# Reading the interface of a minibinder for a Fis-like protein

Our starting design was an 86-residue helical minibinder, set against a putative Fis-like DNA-binding protein from Gammaproteobacteria.

Target sequence: MTLQAESGGHMSDEPARTTERKLTINEEQRNSPISECLRQALDEYFDRLNGHDPADLYEIVMKEIEPPLLQTTLKHTGGNQTKAAKFLGMNRSTLRKKLRQYGISAIG

Starting binder: SDEEEARAVGEFAIERIIAHMDDENIKKELSELLEKIKKDPKYYEEFFELVEELINAGYNSPAIIFNFELAKAGGRRYISLLKAAQ

Modelled complex:
């Protein structure tokens, strides 16, 4: 069973090399520590809910990751939002909305 | 390297936990433990015990709980990778 939370709640199954598009996006997910740690943390987060449904899970996770991503990118562009948006691969208006959402100052 | 990534995940999650605390004394205590962890990962267990107590005392927002689990995943993986490299 090659199934994950995204398809059966399992990072556990070594895929049958089901490179079929429906399960994997590109290549198989790598066993990087970042990816594995995130998977383990989410599994434990669900366990702590004791059967209750999570709320706003996507937002919870992204609110922890996006601010340092945005802040660090802005630091490397000297606060230049146009360059930062290009580095991030997002349009400038999207970046500005996120900076406002997170209260990140772009002064640099 | 896998060691550096796991270390980064654990320390990242700890910094996020600290950022979610609204008490300056708690922030200071957790920050001091983070500095000890950076020097010696055996201090992760003391950190986990303290954060579990804080969660039980009401510091249990979804962000804190998620980052607590992430810190455990990253910190324990880092320790495991260090042992495997011996």
């Amino acid at each position: 069973m090659t199934l994950q939370a995204e398809s059966g709640g399992h990072m556990s199954d070594e895929p049958a090399r089901t490179t079929e598009r429906k399960l994997t996006i590109n290549e198989e997910q790598r066993n990087s520590p970042i990816s594995e740690c995130l998977r383990q943390a989410l599994d434990e987060y669900f366990d702590r809910l004791n059967g209750h449904d999570p709320a706003d899970l996507y937002e919870i996770v992204m609110k922890e990751i996006e601010p340092p991503l945005l802040q660090t990118t802005l630091k490397h562009t000297g606060g230049n939002q146009t360059k930062a948006a290009k580095f991030l691969g997002m349009n400038r208006s999207t970046l500005r909305k996120k900076l406002r959402q997170y209260g990140i100052s772009a002064i640099g | 390297s896998d060691e550096e990534e796991a270390r980064a995940v654990g320390e990242f999650a700890i910094e996020r936990i600290i950022a979610h605390m609204d008490d300056e004394n708690i922030k200071k205590e957790l920050s001091e433990l983070l500095e000890k962890i950076k020097k010696d990962p055996k201090y992760y267990e003391e950190f986990f015990e303290l954060v579990e107590e804080l969660i039980n005392a009401g510091y249990n927002s979804p962000a804190i709980i998620f980052n607590f689990e992430l810190a455990k995943a990253g910190g324990r993986r880092y320790i495991s990778l260090l042992k495997a490299a011996q």

Every structure here was computed, and every change in binding came from a model judging predicted interfaces, with nothing measured.

The binder sat mainly on its first and fourth helices. From helix 4, Phe66 lay among the target's Leu38, Leu42, Tyr45, Val61 and Glu64, while Leu70 and Ala73 covered the target's Cys37. Along helix 1, Glu5 and Val9 rested on the target's Ile34, and Arg16 and His20 made polar contacts with its Glu64. Each variant was made from the best design so far and compared with it.

## 1. Positions 67 and 69

We begin with the binder's Asn67 to Leu and Glu69 to Asn, a pair predicted to boost binding greatly.

Glu69 had formed a salt bridge with the target's Arg48, but it also sat close to the like charge of the target's Glu44. Neutral Asn69 kept the packing on the target's Ala41 and Glu44 and added a hydrogen bond to the Ala41 backbone. Leu67 still leaned on the target's Glu64, though without asparagine's hydrogen bond.

The neighbours adjusted too. The binder's Lys72 paired with the target's Glu44, and Phe66 gained the target's Ala41 while losing its Tyr45. The binder's Glu52 and Phe68 let go of the target's Arg48. Relief of charge repulsion is a plausible explanation, although we cannot divide the credit between the substitutions. Both were carried forward.

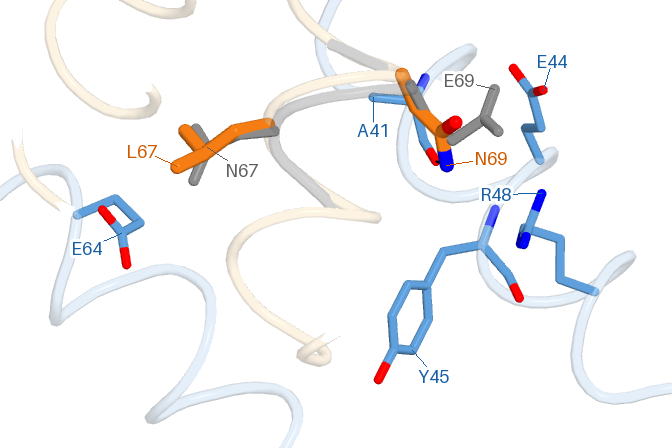
Glu69 to Asn and Asn67 to Leu, with old side chains gray, new ones orange, and the target's Ala41, Glu44, Tyr45, Arg48 and Glu64 blue. Here and below, any dashes link polar atoms that lie close in one sampled model; the text counts only contacts that most of the models share.

## 2. Positions 21, 49, 53 and 77

Met21 to Phe, Glu49 to Ser, Glu53 to Lys and Arg77 to Met were together expected to help.

Only position 77 stayed in touch with the target. Arginine had rested on the target's Pro33 and Cys37; methionine kept both and also reached its Glu36. A flexible, uncharged chain may suit that largely nonpolar patch. But Phe21, in a loop, and Ser49 and Lys53, in helix 3, could have acted indirectly, through the fold or overall charge. All four were kept, making this the best design so far.

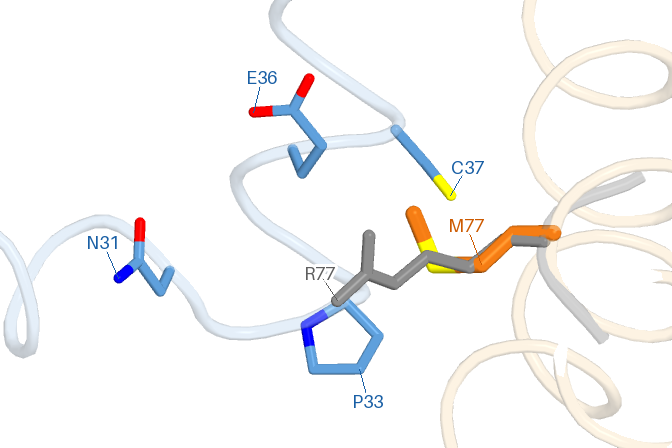
Arg77 to Met beside the target's Pro33, Glu36 and Cys37.

## 3. Positions 10, 50, 67 and 69

Next came Gly10 to Ala, Leu50 to Lys, Leu67 to Asn and Asn69 to Glu. This variant was predicted to diminish binding.

Positions 10 and 50 had no lasting target contact before or after. The other two substitutions restored the starting residues, bringing back Asn67's hydrogen bond to the target's Glu64 and Glu69's salt bridge to its Arg48. However, Glu69 again crowded the target's Glu44, and the backbone hydrogen bond vanished. The binder's Lys72 lost its salt bridge and lay near the target's positive Arg48. This supports the idea that a salt bridge can cost more than it earns when it brings like charges together. We kept variant 2.

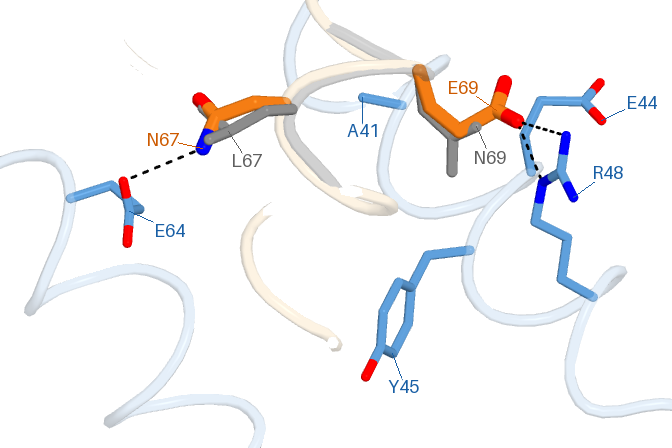
Asn69 to Glu and Leu67 to Asn near the target's Glu44, Arg48 and Glu64, with the old binder laid onto the new pose.

## 4. Positions 5 and 73

With Glu5 to Trp and Ala73 to Leu, predicted binding fell sharply, and the pair was dropped.

Glu5 had rested on the target's Pro33 and Ile34, and Ala73 on its Cys37 and Gln40. Both replacements were bulkier, and leucine may have lacked room between the helices. That remains a guess, because the model could not place this binder reliably.

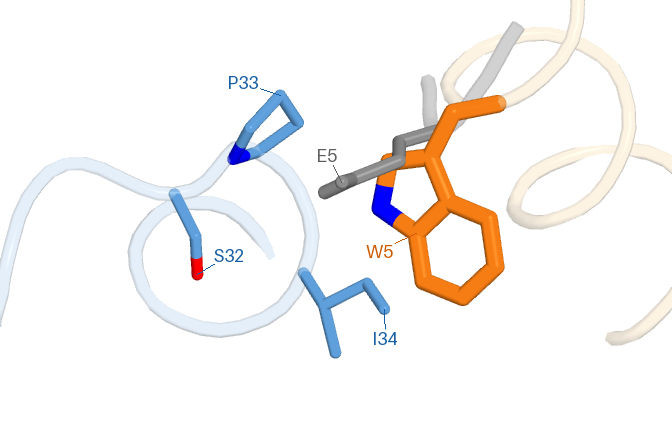
Glu5 to Trp by the target's Pro33 and Ile34, with the variant laid onto the earlier pose.

## 5. Positions 9, 67, 72 and 77

Val9 to Leu, Leu67 to Met, Lys72 to Leu and Met77 to Arg were expected to hurt badly, and were set aside.

No trustworthy complex emerged. Leucine could not replace Lys72's salt bridge to the target's Glu44, and a longer residue at position 9 may have crowded the target's Ile34 and Cys37. Arg77 had been accommodated earlier, so it seems an unlikely sole cause.

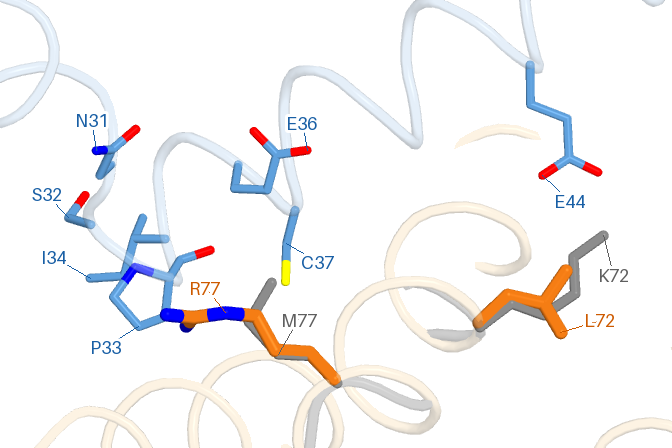
Met77 to Arg and Lys72 to Leu, overlaid on the earlier pose near the target's Pro33, Cys37 and Glu44.

## 6. Positions 2, 6, 16 and 66

A large loss of binding was predicted for Asp2 to Asn, Ala6 to Glu, Arg16 to Lys and Phe66 to Gln, so none was retained.

The docking became uncertain. Phe66 had filled a mostly hydrophobic pocket lined by the target's Leu38, Ala41, Leu42 and Val61, where a polar amide would probably fit poorly. Arg16 had held both the side chain and backbone of the target's Glu64, a double grip that lysine might not reproduce.

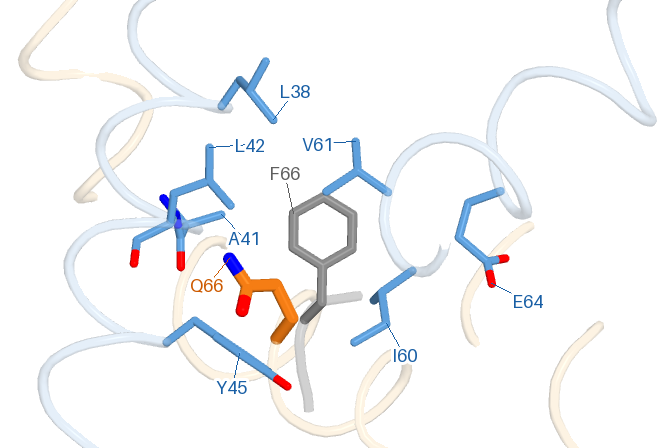
Phe66 to Gln, superposed on the earlier pose among the target's Leu38, Ala41, Leu42 and Val61.

## 7. Positions 5, 9, 65 and 72

The combination of Glu5 to Lys, Val9 to Thr, Ile65 to Phe and Lys72 to Glu was predicted to diminish binding severely. We stayed with variant 2.

Without a dependable structure, we can only reason from the old contacts. Glu72 would face the target's Glu44, turning attraction into repulsion. Threonine added polarity beside the target's Ile34, and a rigid ring replaced the binder's Ile65 against the target's Tyr45 and Arg48.

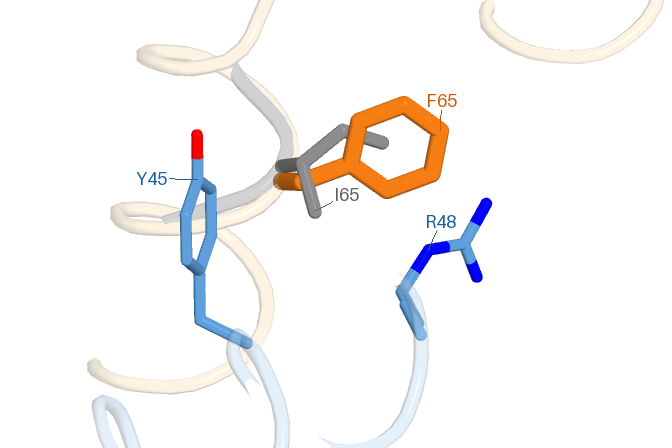
Ile65 to Phe next to the target's Tyr45 and Arg48, shown in the earlier pose.

## 8. Positions 5 and 20

Here we had Glu5 to Trp with His20 to Arg, which was expected to hurt considerably and was not adopted.

Trp5 covered the target's Pro33 and Ile34, as glutamate had. Arg20 traded histidine's hydrogen bond and packing on the target's Glu64 for a salt bridge. These contacts look reasonable and do not explain so large a loss.

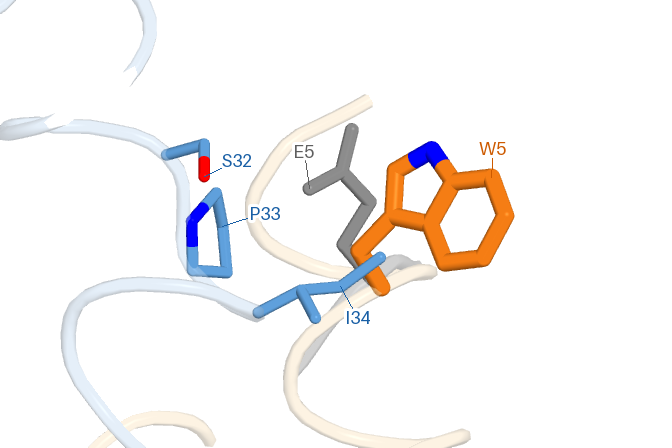
Glu5 to Trp alongside the target's Ser32, Pro33 and Ile34.

## 9. Positions 16 and 73

Arg16 to Pro and Ala73 to Met caused a steep drop in predicted binding and went no further.

The binder's placement was unresolved. Proline removed the side chain that gripped the target's Glu64, and, lacking a backbone amide hydrogen, it probably disturbed helix 1. Methionine also demanded more space where alanine had sat against the target's Cys37 and Gln40.

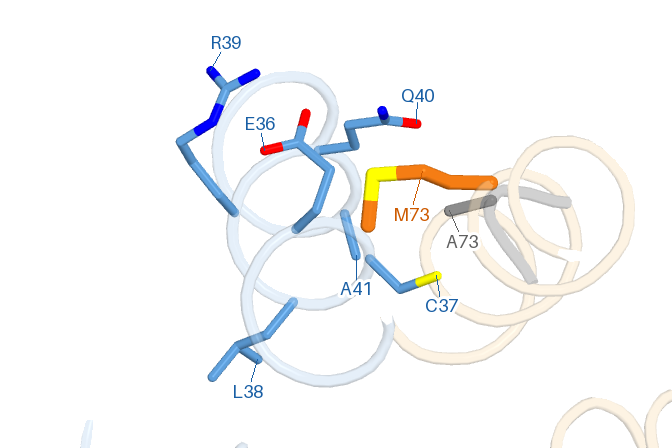
Ala73 to Met, mapped onto the earlier pose near the target's Cys37 and Gln40.

## 10. Positions 5 and 12

Binding was predicted to suffer greatly from Glu5 to Met and Phe12 to Asp, and we discarded them.

The model settled on no clear arrangement. Phe12 had lain against the target's Pro68, a common pairing of aromatic and proline rings. A short, charged aspartate would offer little of that surface, though Met5 may share the blame.

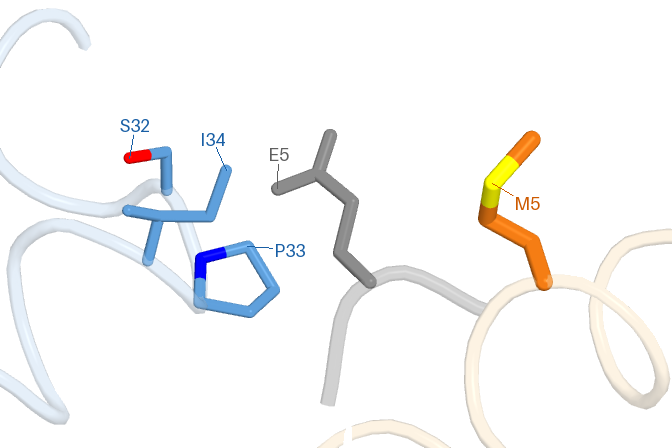
Glu5 to Met beside the target's Pro33 and Ile34, with the variant set in the earlier pose.

## 11. Positions 5, 12, 66 and 73

Glu5 to Asp, Phe12 to Leu, Phe66 to Leu and Ala73 to Ser were expected to do substantial harm. The best design so far stood.

Each substitution was fairly conservative, yet together they left the pose in doubt. Leucines are smaller than the rings they replaced, so they may have underfilled the target's pocket around Leu38 and left its Pro68 less covered.

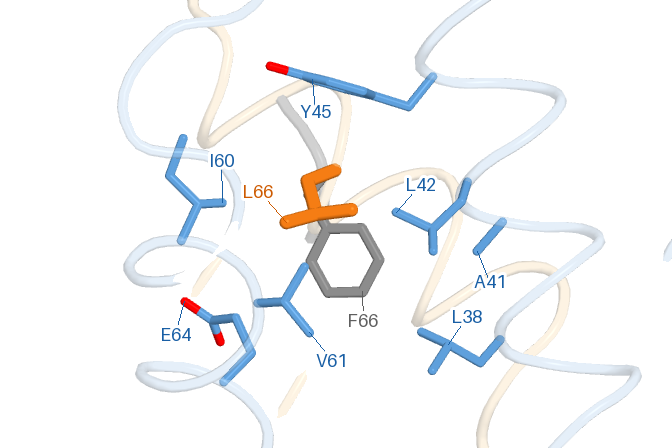
Phe66 to Leu with the target's Leu38, Leu42, Tyr45 and Val61.

## 12. Positions 5, 12, 63 and 72

For Glu5 to Arg, Phe12 to Ser, Ala63 to Trp and Lys72 to Arg, the prediction was much weaker binding, and we passed over them.

No convincing binding mode appeared. Serine removed the ring facing the target's Pro68, while tryptophan added bulk where Ala63 had only grazed the target's Ile60 and Glu64. Either might have unsettled the fit.

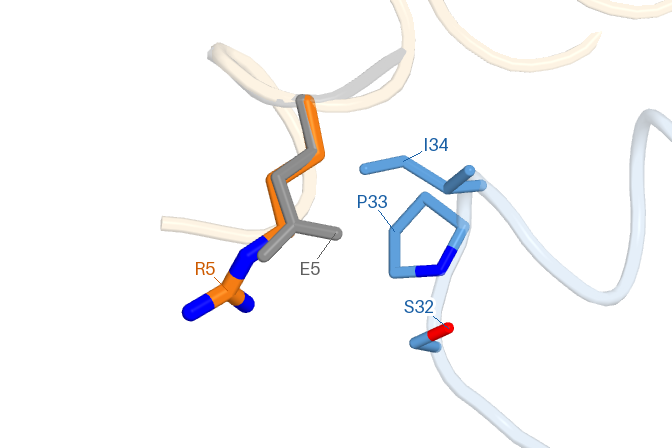
Glu5 to Arg near the target's Pro33 and Ile34, overlaid on the earlier pose.

## 13. Positions 5 and 67

Glu5 to Tyr plus Leu67 to Ile was predicted to diminish binding markedly and was left behind.

Tyr5 still met the target's Pro33 and Ile34, and Ile67 its Glu64. The binder's Phe66 even regained the target's Tyr45. Isoleucine favors helices less than leucine does, but the contacts themselves offer no explanation.

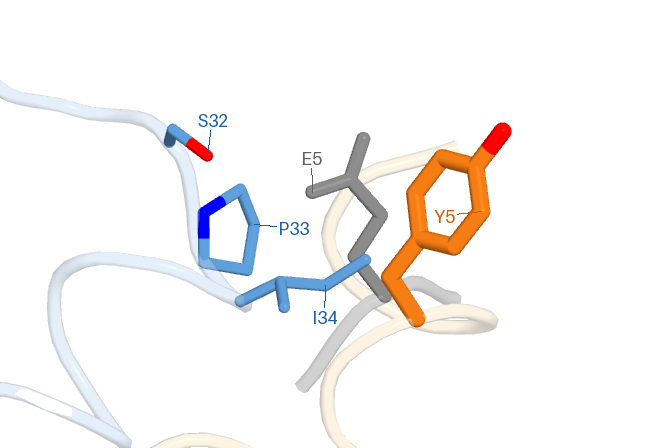
Glu5 to Tyr at the target's Ser32, Pro33 and Ile34.

## 14. Positions 9, 16, 63 and 70

Taken together, Val9 to Ile, Arg16 to Tyr, Ala63 to Glu and Leu70 to Phe were expected to hurt heavily. None was kept.

The predicted complex was unreliable. The target's Glu64 had lost its positive partner and acquired a negative neighbour, probably a poor exchange. Larger residues at binder positions 9 and 70 may also have crowded the target's Cys37.

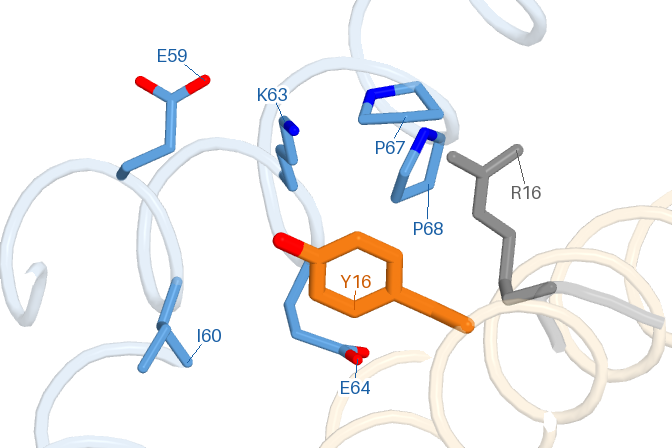
Arg16 to Tyr near the target's Lys63, Glu64 and Pro68.

## 15. Positions 5, 63, 65 and 77

Now consider Glu5 to Val, Ala63 to Arg, Ile65 to Met and Met77 to Leu. Predicted binding declined steeply, so variant 2 remained our reference.

Val5 and Leu77 preserved their predecessors' contacts, and Arg63 gained packing on the target's Ile60 and Glu64, with a salt bridge to the latter. But Met65 lost the target's Tyr45 and merely brushed its Arg48, while Phe66 slipped off the target's Glu64. Looser packing may have outweighed the new charge pair.

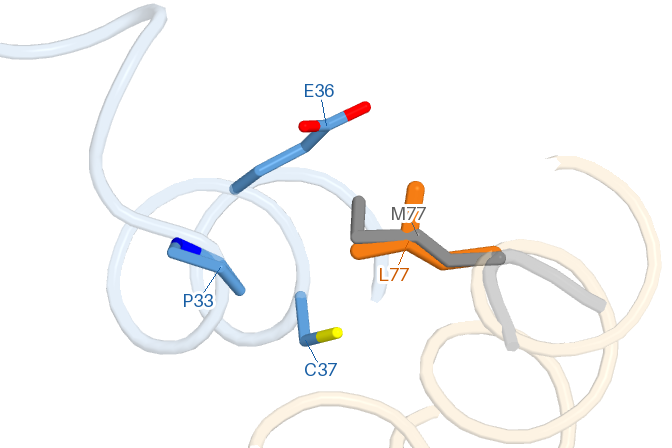
Met77 to Leu beside the target's Pro33, Glu36 and Cys37.

## 16. Positions 5, 65, 74 and 77

Glu5 to Asn, Ile65 to Arg, Gly74 to Leu and Met77 to Lys were predicted to weaken binding drastically, and were rejected.

The model found no firm placement. Arg65 would bring positive charge toward the target's Arg48. Gly74 had lain just within reach of the target's Cys37, perhaps leaving too little room for leucine.

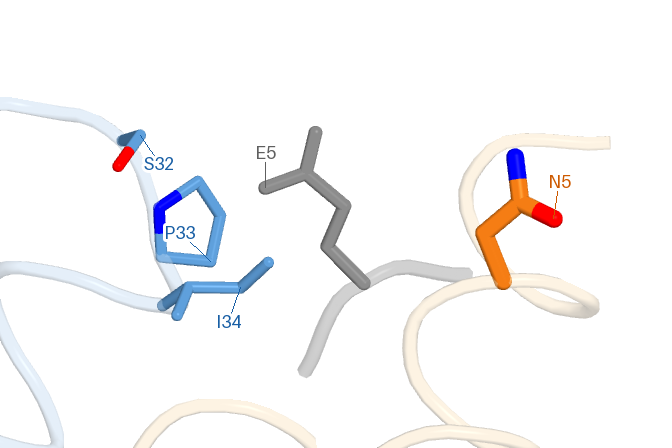
Glu5 to Asn, superposed on the earlier pose by the target's Pro33 and Ile34.

## 17. Positions 2 and 67

We turn to Asp2 to Gln and Leu67 to Phe, expected to hurt a great deal and not taken forward.

Asp2 had touched the target's Pro33, and Leu67 its Glu64; the new contacts could not be established. Phenylalanine may have been too bulky, or helix 1 may have missed aspartate, which often stabilizes the start of a helix.

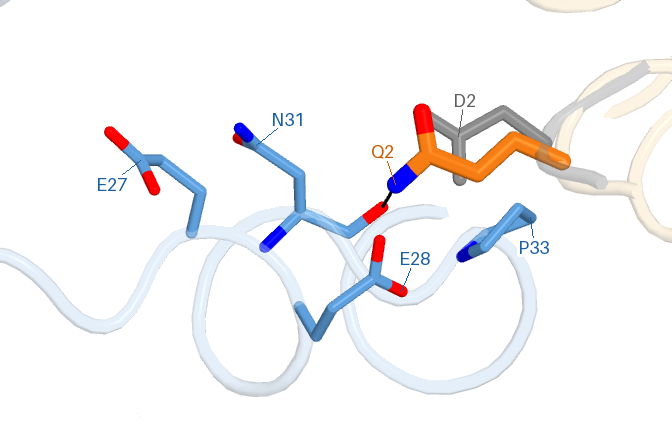
Asp2 to Gln near the target's Glu28, Asn31 and Pro33.

## 18. Positions 9, 12, 65 and 73

A major fall in predicted binding followed Val9 to Phe, Phe12 to Leu, Ile65 to Val and Ala73 to Ser. We kept none.

The binder's orientation was unclear. This variant added bulk against the target's Ile34 and Cys37 while trimming it at the target's Pro68 and Tyr45. Hydrophobic character alone was apparently insufficient without a matching shape.

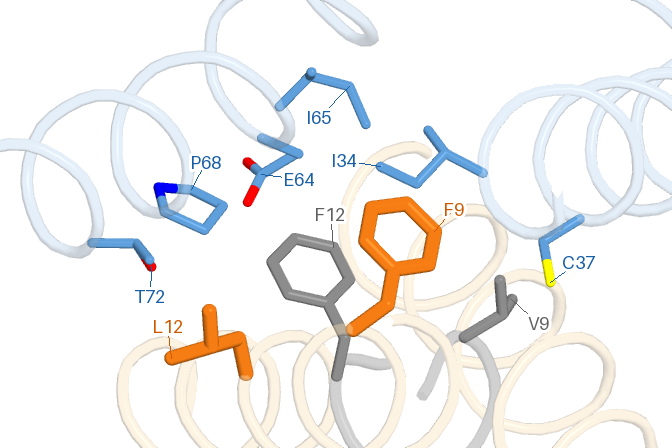
Val9 to Phe and Phe12 to Leu facing the target's Ile34, Cys37 and Pro68.

## 19. Positions 16, 62, 65 and 67

Arg16 to Glu, Pro62 to Ala, Ile65 to Tyr and Leu67 to Gly were predicted to diminish binding strongly, and were not retained.

No credible pose resulted. Glu16 would likely repel the target's Glu64, and glycine removed the side chain packed against that same residue. The other substitutions reshaped the surface that had met the target's Tyr45, Arg48 and Ile60.

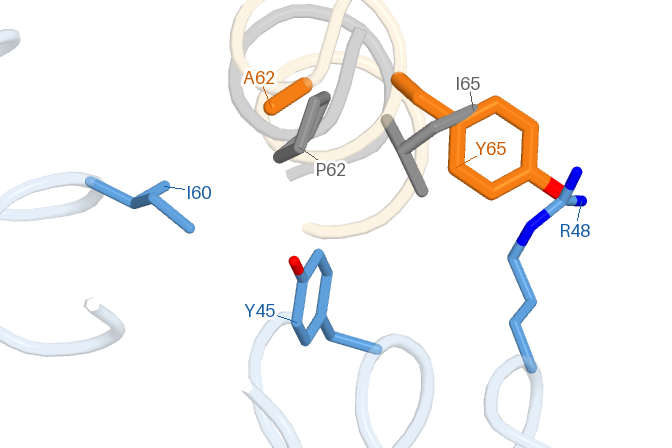
Ile65 to Tyr and Pro62 to Ala, laid onto the earlier pose with the target's Tyr45, Arg48 and Ile60.

## What this target wants from a binder

The best design overall was variant 2, carrying Phe21, Ser49, Lys53, Leu67, Asn69 and Met77. Its interface was modelled with confidence, and it was predicted to bind far better than the start.

Final binder: SDEEEARAVGEFAIERIIAHFDDENIKKELSELLEKIKKDPKYYEEFFSLVEKLINAGYNSPAIIFLFNLAKAGGRMYISLLKAAQ

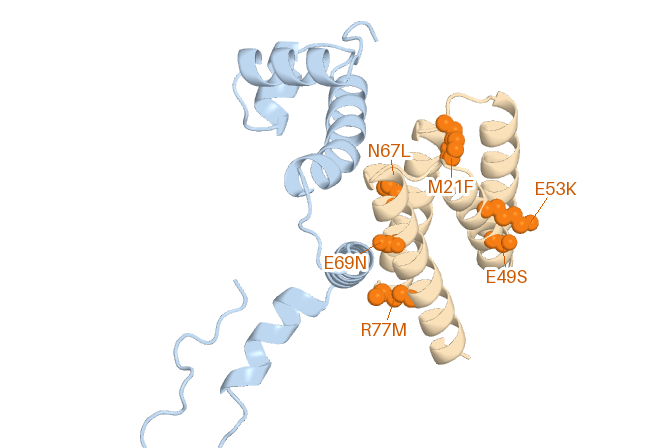
The whole final complex, with the target pale blue, the binder pale orange, and side chains that differ from the start as orange spheres.

Because substitutions always came in groups, the lessons for single positions are inferences. The predictions favored a closely fitted nonpolar core: Phe66 in the target's pocket around Leu38, Leu42 and Val61, with Val9, Leu70, small Ala73 and flexible Met77 around its Cys37. At the edges, they favored Phe12 on the target's Pro68, and Pro62 and Ile65 on its Tyr45.

For the target's acidic residues, they favored neutral Asn69 and positive Lys72 beside Glu44, and Arg16, His20 and Leu67 around Glu64. Every variant that replaced the binder's Glu5 was predicted to be far worse, so it is worth keeping, although the reason is unclear.

The predictions argued against acids facing the target's Glu44 or Glu64, extra bulk near its Cys37, and smaller or polar replacements for the binder's Phe12 and Phe66. They also gave no reason to chase a new salt bridge at the expense of packing or of the surrounding charges.